The target is the copper chaperone PCu(A)C from a Gammaproteobacteria bacterium.

Target sequence: MWITLGIPLFANEGISFNNAIIRQPLGSQDFTAAYVNITNHRNTQLNISGADAPWTGKIEFHETVITHDRTSMRPLLQLVVVPKATLHMDPGNIHIMLFRLKLNSMSNPTITFVTADGESLPVSFEIKSIETVSAHETH

Starting minibinder: SPPRFSREDLAMLDIILYALYRLAERKGLDPDVDFPSEEIDALIEALKRSPENFEDIVEYFLRRRQR

Here is the predicted structure of the unmutated complex.
């Protein structure tokens, strides 16, 4: 009997996703941010050209840039993960923007990333509030 | 000392910058807008106090920058 360890479902061999979270929208907003760490275990570069989910109207990749006295944000056309590296999508850095959300009682919604080569990588996310991160220490 | 950005503040910052980005786009401004950090700190504090007023606070902030 063979056991495939550390390989996500479907055709995700050589790519793993960790700490996939969707930030609970503020108030009644229909947009929010999401974060994930993407590890490329392959010997070739991974290029993610987009993402889709039936419960959002649009998914965009963005980068927050913080310099000495300035803060800005810019869209990214793709995500690039060099061989054997991890891309860390974290608050205040590279992240996913989701808008026109329809998260009707979903606890672990799926976002499907699409590579430049047309490969689909479905990833289950956990919805967390911003206060849940702080609340582990302040509740 | 420089403005502090806790992990909580950075996550809120991503949302705020998106809201500003979309509003600037609707007004025909450059979507790659940047802001002085102290203005962003003030905006974050205002939104923490009154998150139900998110849209009004963000619009007020942007209008001030346009005169």
């Amino acid at each position: 009997m063979w056991i495939t360890l550390g390989i996500p479902l479907f055709a995700n061999e050589g790519i793993s996703f960790n700490n996939a979270i969707i930030r609970q929208p503020l108030g009644s907003q229909d947009f929010t941010a999401a974060y994930v760490n993407i590890t490329n275990h392959r010997n070739t570069q991974l290029n993610i050209s987009g993402a889709d989910a039936p419960w959002t109207g649009k998914i965009e990749f963005h980068e927050t840039v913080i310099t000495h006295d300035r803060t800005s944000m810019r869209p990214l056309l793709q995500l690039v993960v060099v061989p054997k590296a991890t891309l860390h999508m974290d608050p205040g850095n590279i992240h996913i923007m989701l808008f026109r959300l329809k998260l009707n009682s979903m606890s672990n919604p799926t976002i499907t990333f699409v590579t430049a080569d047309g490969e689909s990588l479905p990833v289950s996310f956990e919805i967390k509030s911003i206060e849940t991160v702080s609340a582990h220490e302040t509740h | 000392s420089p403005p502090r950005f806790s992990r909580e503040d950075l996550a809120m910052l991503d949302i705020i910058l998106y809201a500003l980005y979309r509003l600037a786009e609707r007004k025909g401004l450059d979507p790659d807008v940047d802001f002085p950090s102290e203005e962003i700190d003030a905006l974050i504090e205002a939104l923490k106090r009154s998150p139900e007023n998110f849209e009004d606070i963000v619009e007020y902030f942007l209008r001030r920058r346009q005169r």

None of these binders has been made or tested, so every structure and every effect on binding is a prediction.

What happens if the starting binder takes Phe35Tyr, in its short strand? The mutation is computed to be favorable. Both residues make the same backbone hydrogen bond with the target's Thr71, and the added hydroxyl finds no partner on the target. The differences lie elsewhere: binder Ser37 gains hydrogen bonds to the backbone of target Thr67 and Arg70 and packs against Asp69, while binder Phe5 leaves target Ile66. Tyrosine may help indirectly, by settling the neighboring segment against the target. This design becomes the reference, the best so far, on which further mutations are made.

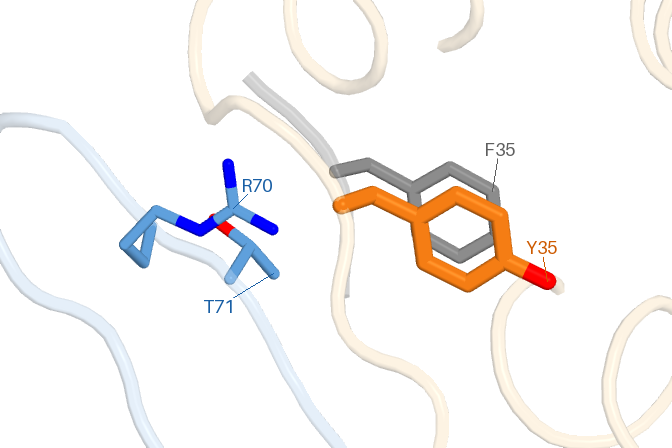
Phe35Tyr beside the target's Arg70 and Thr71, with the old side chain in gray, the new one in orange and target residues in blue. In every panel, a dashed line is a polar contact in that particular model; the text counts only contacts that most of the models share.

How does Tyr21Ser, in the binder's first helix, compare with that reference? It too is computed to be favorable. Tyrosine lies against the target's Met73, which the much smaller serine only grazes. Meanwhile binder Asp34 gains packing with target Arg70, and binder Tyr18 loses touch with target His62. These contacts do not readily explain the gain, though they suggest that the large ring is dispensable here. The reference now carries both Phe35Tyr and Tyr21Ser.

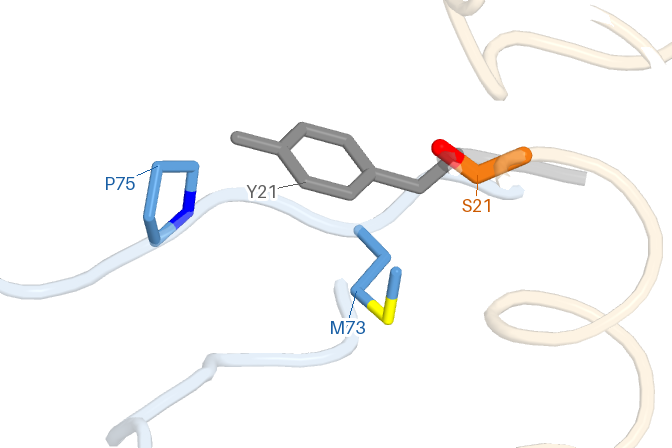
Tyr21Ser with the target's Met73 and Pro75.

What about Leu10Arg, near the start of the same helix? The computed effect is unfavorable, and the leucine stays. Leucine packs against the target's loop at Pro91 and Gly92. Arginine keeps that packing and adds a hydrogen bond to the backbone of Pro91, but binder Arg7 loses its salt bridge with target Asp90, and binder Ser37 and Ile40 lose packing with target Arg70 and Thr71, respectively. A long, charged chain probably suits this spot less well than leucine does, even with a new hydrogen bond.

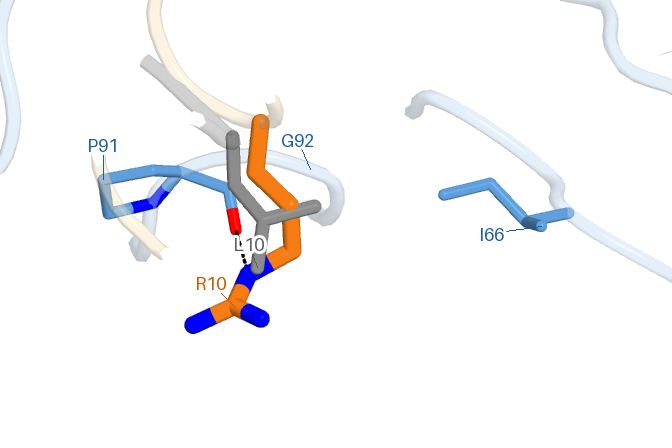
Leu10Arg with the target's Ile66, Pro91 and Gly92.

What does Leu17Ala do, in the middle of that helix? It is computed to be strongly unfavorable and is discarded. Leucine spans the target's Thr64, Thr71 and Met73, whereas alanine reaches only Met73. The salt bridge from binder Asp34 to target Arg70 also goes, as does the hydrogen bond from binder Ser37 to target Thr71. Leucine seems to fit closely against these target strands, and a lone methyl group probably leaves a gap.

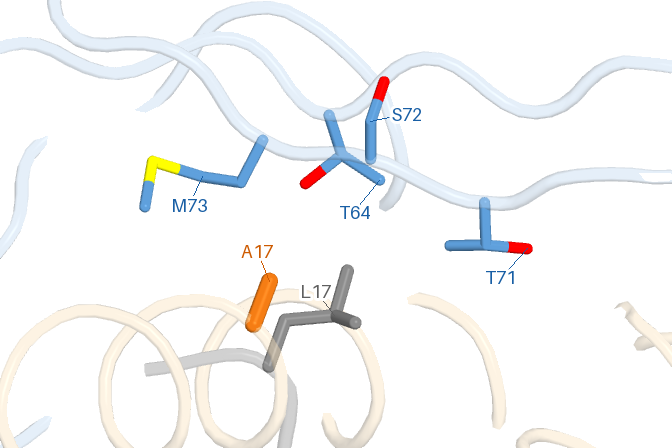
Leu17Ala with the target's Thr64, Thr71, Ser72 and Met73.

And Asp14Gly, a turn earlier in the helix? This design is computed to be highly unfavorable, so the reference stands. The aspartate hydrogen bonds to the target's Tyr35 and Thr64 and to the backbone of Gly92, while packing against Pro91 and His95. With glycine, the binder can no longer be placed reliably on the target, so there are no new contacts to describe. The likely cause is the loss of a carboxylate that ties separate parts of the target surface to the helix.

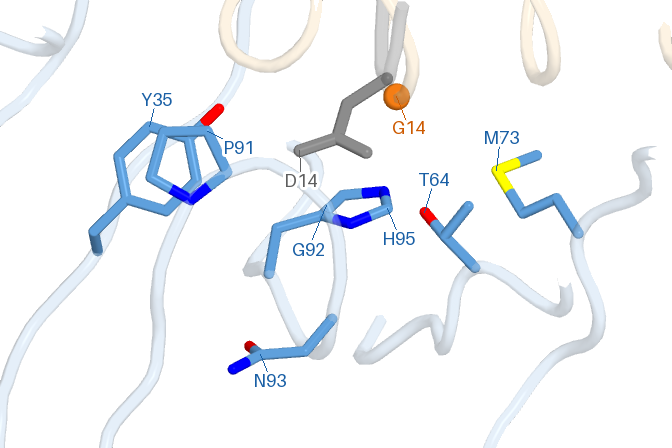
Asp14Gly among the target's Tyr35, Thr64, Pro91, Gly92 and His95.

How does the binder respond to Leu10Val? The change is computed to be strongly unfavorable and is dropped. Leucine covers the target's Pro91 and Gly92, but valine touches only Gly92. Nearby, binder Arg7 comes off target Pro91, and binder Leu17 off target Thr64. Valine is shorter and branches next to the backbone, which also suits a helix less well. Taken with the arginine result, this suggests that the position needs both leucine's reach and its nonpolar character.

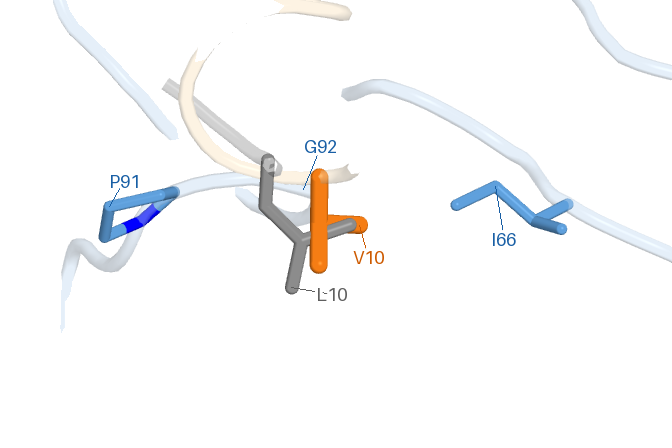
Leu10Val with the target's Ile66, Pro91 and Gly92.

What follows from Ala19Gly, further along the first helix? It is computed to be neutral, and the alanine is kept. Its methyl group rests on the target's Phe31, which glycine hardly reaches. However, binder Phe54 now packs against Phe31, and binder Ile15 against target Leu26. Other nonpolar groups may be making up for the small contact that is lost.

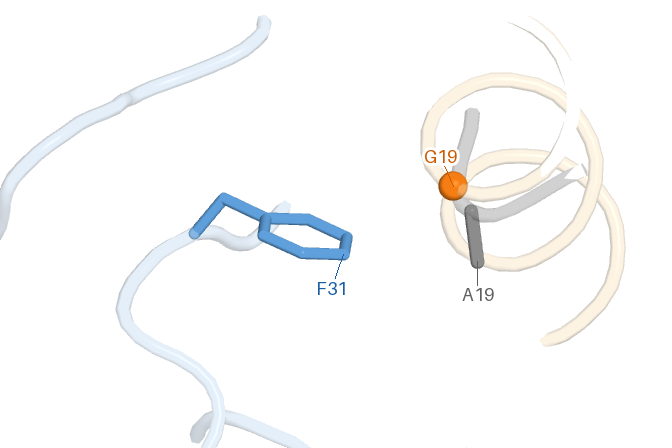
Ala19Gly beside the target's Phe31.

What if Ser37Tyr is made where the binder's second helix begins? The computed result is about even, leaving the reference as it is. Serine hydrogen bonds to the target's Thr71 and the backbone of Arg70, and packs on Asp69 and Arg70. Tyrosine retains only the Asp69 packing and the bond that both residues make, backbone to backbone, with Asp69. Binder Leu17 also shifts from target Thr64 and Thr71 toward Ser72. The tolerance may reflect that surviving backbone bond, which needs no particular side chain.

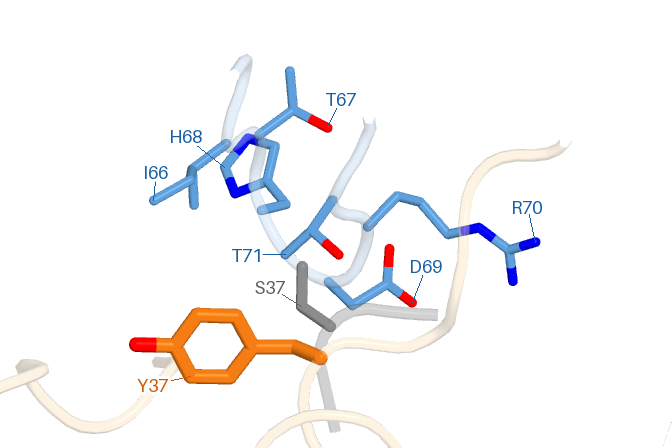
Ser37Tyr with the target's Asp69, Arg70 and Thr71.

Where does Arg7Met, at the start of the first helix, leave the design? Its effect is computed to be negligible, so it is not adopted. Arginine forms a salt bridge with the target's Asp90 and packs on Pro91. Methionine gives up the charge pair, keeps Pro91 and reaches Val133, while binder Val33 gains a backbone hydrogen bond with target Met73. The salt bridge appears to be worth little overall, as is common when water can compete for both charges.

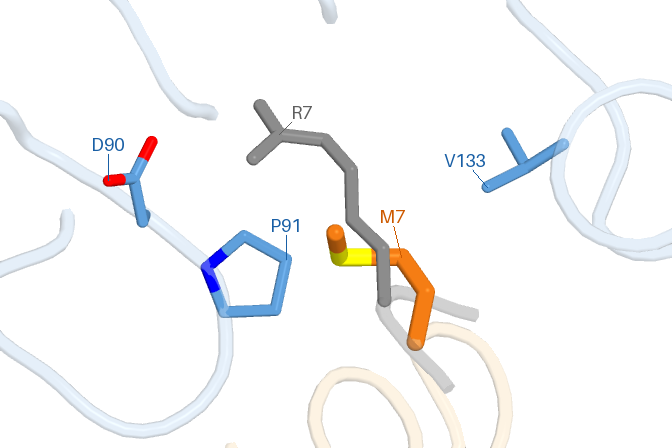
Arg7Met with the target's Asp90, Pro91 and Val133.

How does Leu17Tyr fare in the binder's first helix? Here the mutation is computed to be very unfavorable, and it is rejected. In place of leucine's packing across the target's Thr64, Thr71 and Met73, tyrosine merely brushes Thr71. Binder Ile40 loses its contact with Thr71 as well. The rigid ring probably cannot fit the space that leucine occupies. With both a smaller and a larger residue doing much worse, this site appears to select for shape.

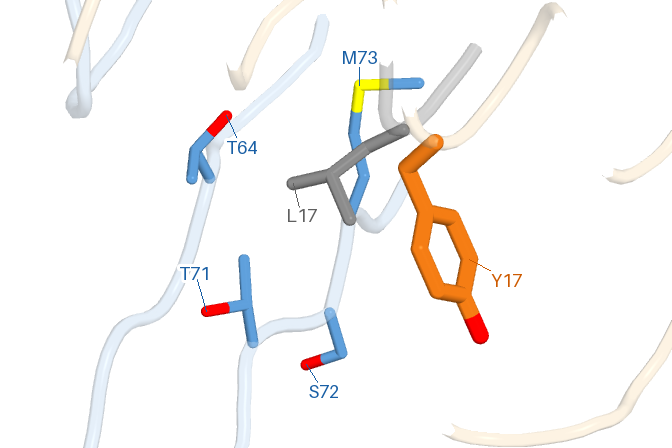
Leu17Tyr with the target's Thr64, Thr71, Ser72 and Met73.

What comes of Asp34Gln, in the binder's strand? The design is computed to be on a par with the reference, which keeps its aspartate. Both side chains pack against the target's Arg70 and Ser72, but uncharged glutamine cannot keep the salt bridge with Arg70. Packing and polarity seem to be enough at this position.

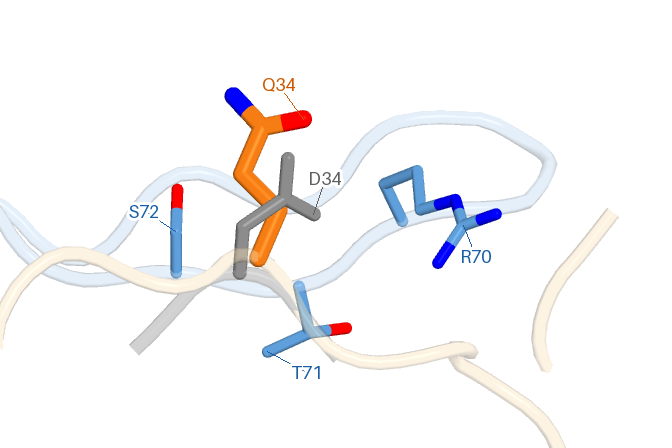
Asp34Gln with the target's Arg70, Thr71 and Ser72.

What is the effect of Ile15Leu, which swaps one isomer for another in the first helix? The computed effect is neutral, and isoleucine remains. It packs on the target's Phe31, Thr32 and Ala33. Leucine holds on to Phe31 and Thr32 and trades Ala33 for Arg23 and Leu26, while binder Ala19 slips off Phe31. This patch evidently accommodates either branching pattern, presumably because both cover a similar nonpolar surface.

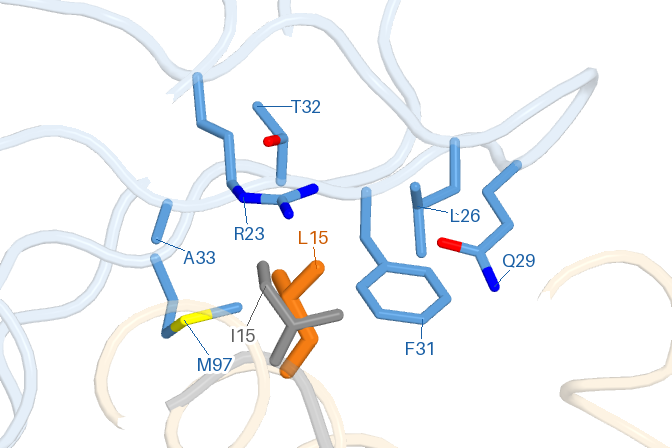
Ile15Leu with the target's Arg23, Leu26, Phe31, Thr32 and Ala33.

What happens when the binder takes Ser21His? The mutation is computed to make no real difference, so serine stays. Histidine restores the packing on the target's Met73 that serine scarcely makes, and binder Tyr18 regains target His62. Since tyrosine also touched Met73 and did worse than serine, contact with that methionine does not seem to decide matters at this position.

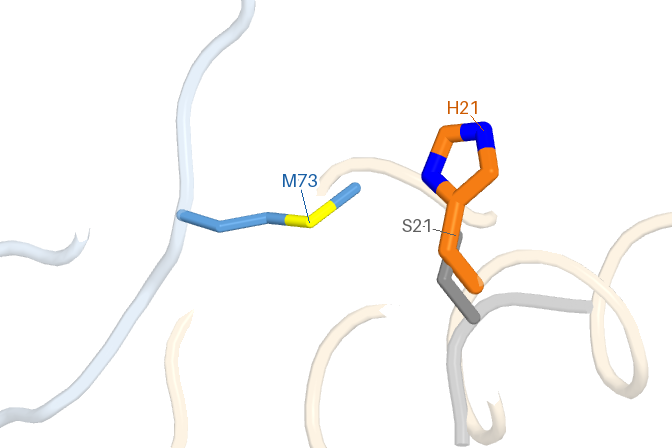
Ser21His beside the target's Met73.

And what of Glu8Leu, early in the first helix? This one is computed to be unfavorable and is set aside. Glutamate and leucine both pack against the target's Ile130, and the only loss is the salt bridge between binder Arg7 and target Asp90. That is a weak explanation, since Arg7Met gives up the same bridge at no clear cost. Perhaps glutamate is preferred because negative charge stabilizes the beginning of a helix.

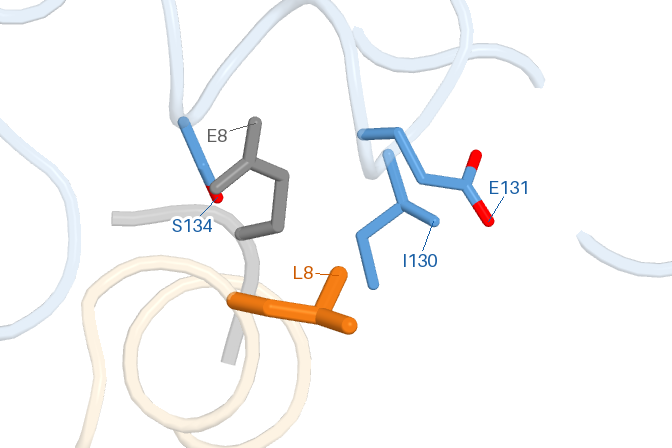
Glu8Leu with the target's Ile130, Glu131 and Ser134.

How does Met12Val, a turn further on, affect the design? It is computed to be neither favorable nor unfavorable, and is not carried forward. Methionine only skims the target's Arg23, whereas valine packs on Leu26. Binder Glu8 gains a salt bridge with target Arg23, but binder Arg65 comes close to the likewise positive Arg70 of the target. These changes may cancel, or each may simply be minor.

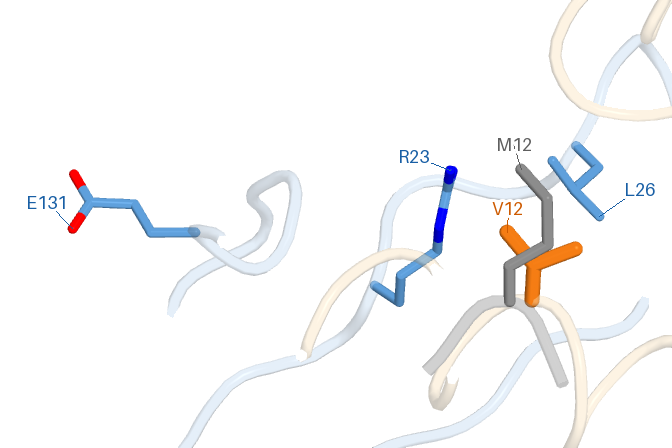
Met12Val with the target's Arg23, Leu26 and Glu131.

What does Asp14Ser bring to the binder's first helix? The computed outcome is strongly unfavorable, and aspartate is retained. As with glycine, no trustworthy arrangement of the complex emerges. Serine can form hydrogen bonds, but its short, uncharged side chain probably cannot bridge the target's Tyr35, Thr64 and Gly92 as the carboxylate does. Being polar is apparently not enough here.

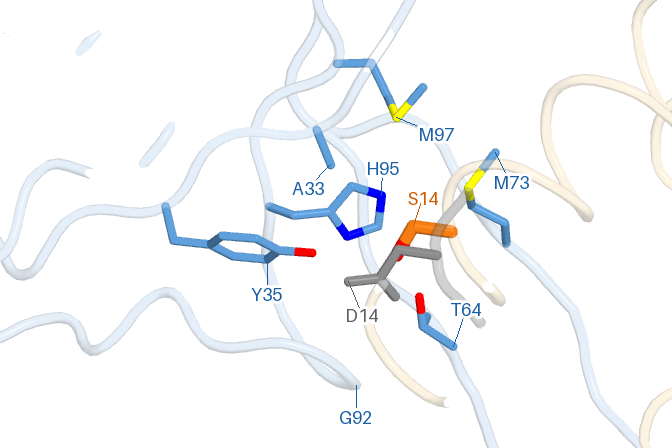
Asp14Ser among the target's Tyr35, Thr64, Gly92 and His95.

How does the binder do with Arg7Ala? This design is computed to be essentially unchanged, and the reference holds. Alanine loses the salt bridge with the target's Asp90 and makes only glancing contact with Pro91 and Ser134. As with methionine, binder Val33 gains a backbone hydrogen bond to target Met73. Long or short, charged or not, the side chains tried here seem to matter little.

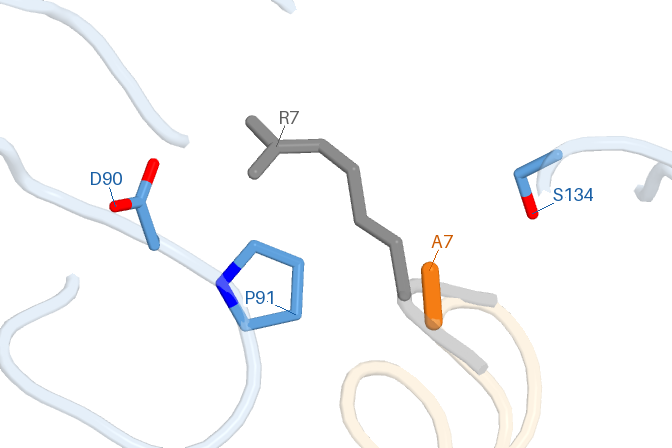
Arg7Ala with the target's Asp90, Pro91 and Ser134.

What about Glu55Lys, a charge reversal in the binder's third helix? It is computed to be neutral, and glutamate stays. Both residues lie just within reach of the target's Gln29, though the neighboring binder Phe54 gains packing with target Phe31. With only an uncharged partner at the rim of the interface, the sign of the charge probably counts for little.

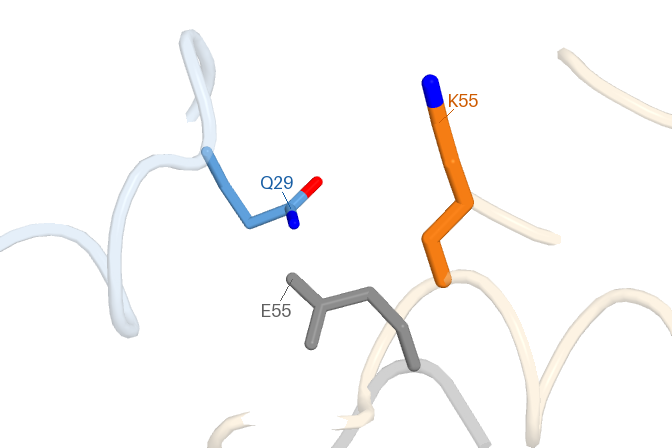
Glu55Lys beside the target's Gln29.

What happens with Tyr18Phe, which removes a hydroxyl from the first helix? The mutation is computed to be favorable and joins the reference. Tyrosine packs against the target's Phe31, Met73, Met97 and Phe99. Phenylalanine exchanges Met73 for His62 and keeps the rest, while binder Val33 forms a backbone hydrogen bond with Met73. Both new contacts also appear in neutral designs, so they are unlikely to be the whole explanation. More plausibly, this largely nonpolar pocket prefers a ring without a hydroxyl, which is costly to bury with no hydrogen bond partner.

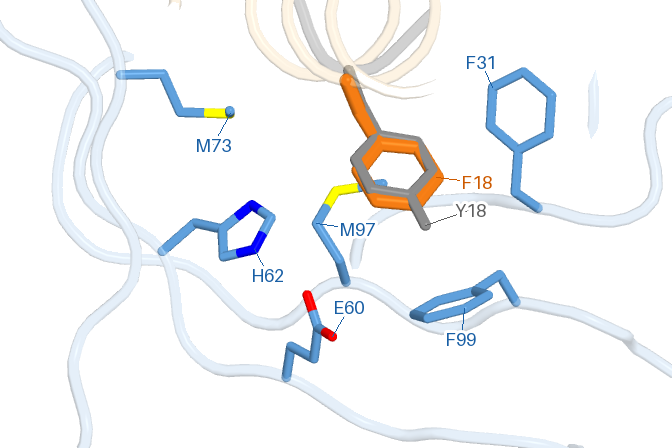
Tyr18Phe among the target's Phe31, His62, Met73, Met97 and Phe99.

The best design overall combines Phe35Tyr, Tyr21Ser and Tyr18Phe. It is computed to be far more favorable than the starting binder, and its interface is predicted with confidence.

Final sequence: SPPRFSREDLAMLDIILFALSRLAERKGLDPDVDYPSEEIDALIEALKRSPENFEDIVEYFLRRRQR

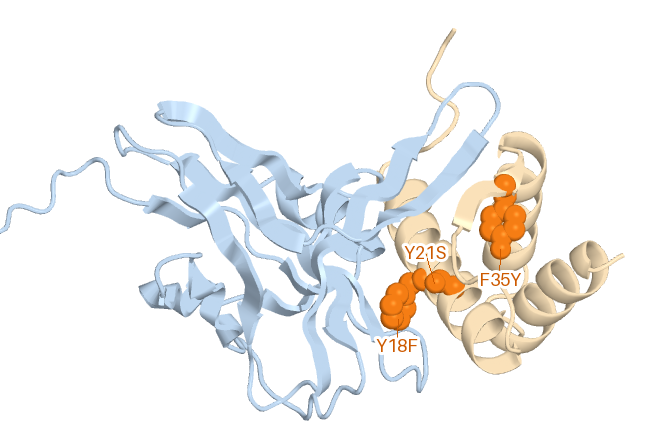
The final complex, with the target in pale blue, the binder in pale orange and the side chains that differ from the start as orange spheres.

So what does this target want from a binder? The predictions favor a helix anchored by Leu10, Asp14, Leu17 and Phe18. Asp14 supplies a carboxylate for the target's Tyr35, Thr64 and Gly92 backbone. Leu10 covers the target's Pro91 and Gly92, and Leu17 fits across its Thr64, Thr71 and Met73. Phe18 offers a plain aromatic ring to the pocket formed by target Phe31, His62, Met97 and Phe99. Alongside the helix, the binder's Val33, Tyr35 and Ser37 pair through their backbones with target Met73, Thr71 and Asp69.

The predictions also favor tyrosine over phenylalanine at binder position 35, serine over tyrosine at 21, where histidine does about as well as serine, and glutamate over leucine at 8. Binder positions 7, 12, 15, 19, 34, 37 and 55 tolerate the substitutions tried, and the salt bridges from Arg7 and Asp34 appear optional. What the predictions argue against most is shortening Asp14, shrinking or enlarging Leu17, and replacing Leu10 with valine or, less severely, arginine.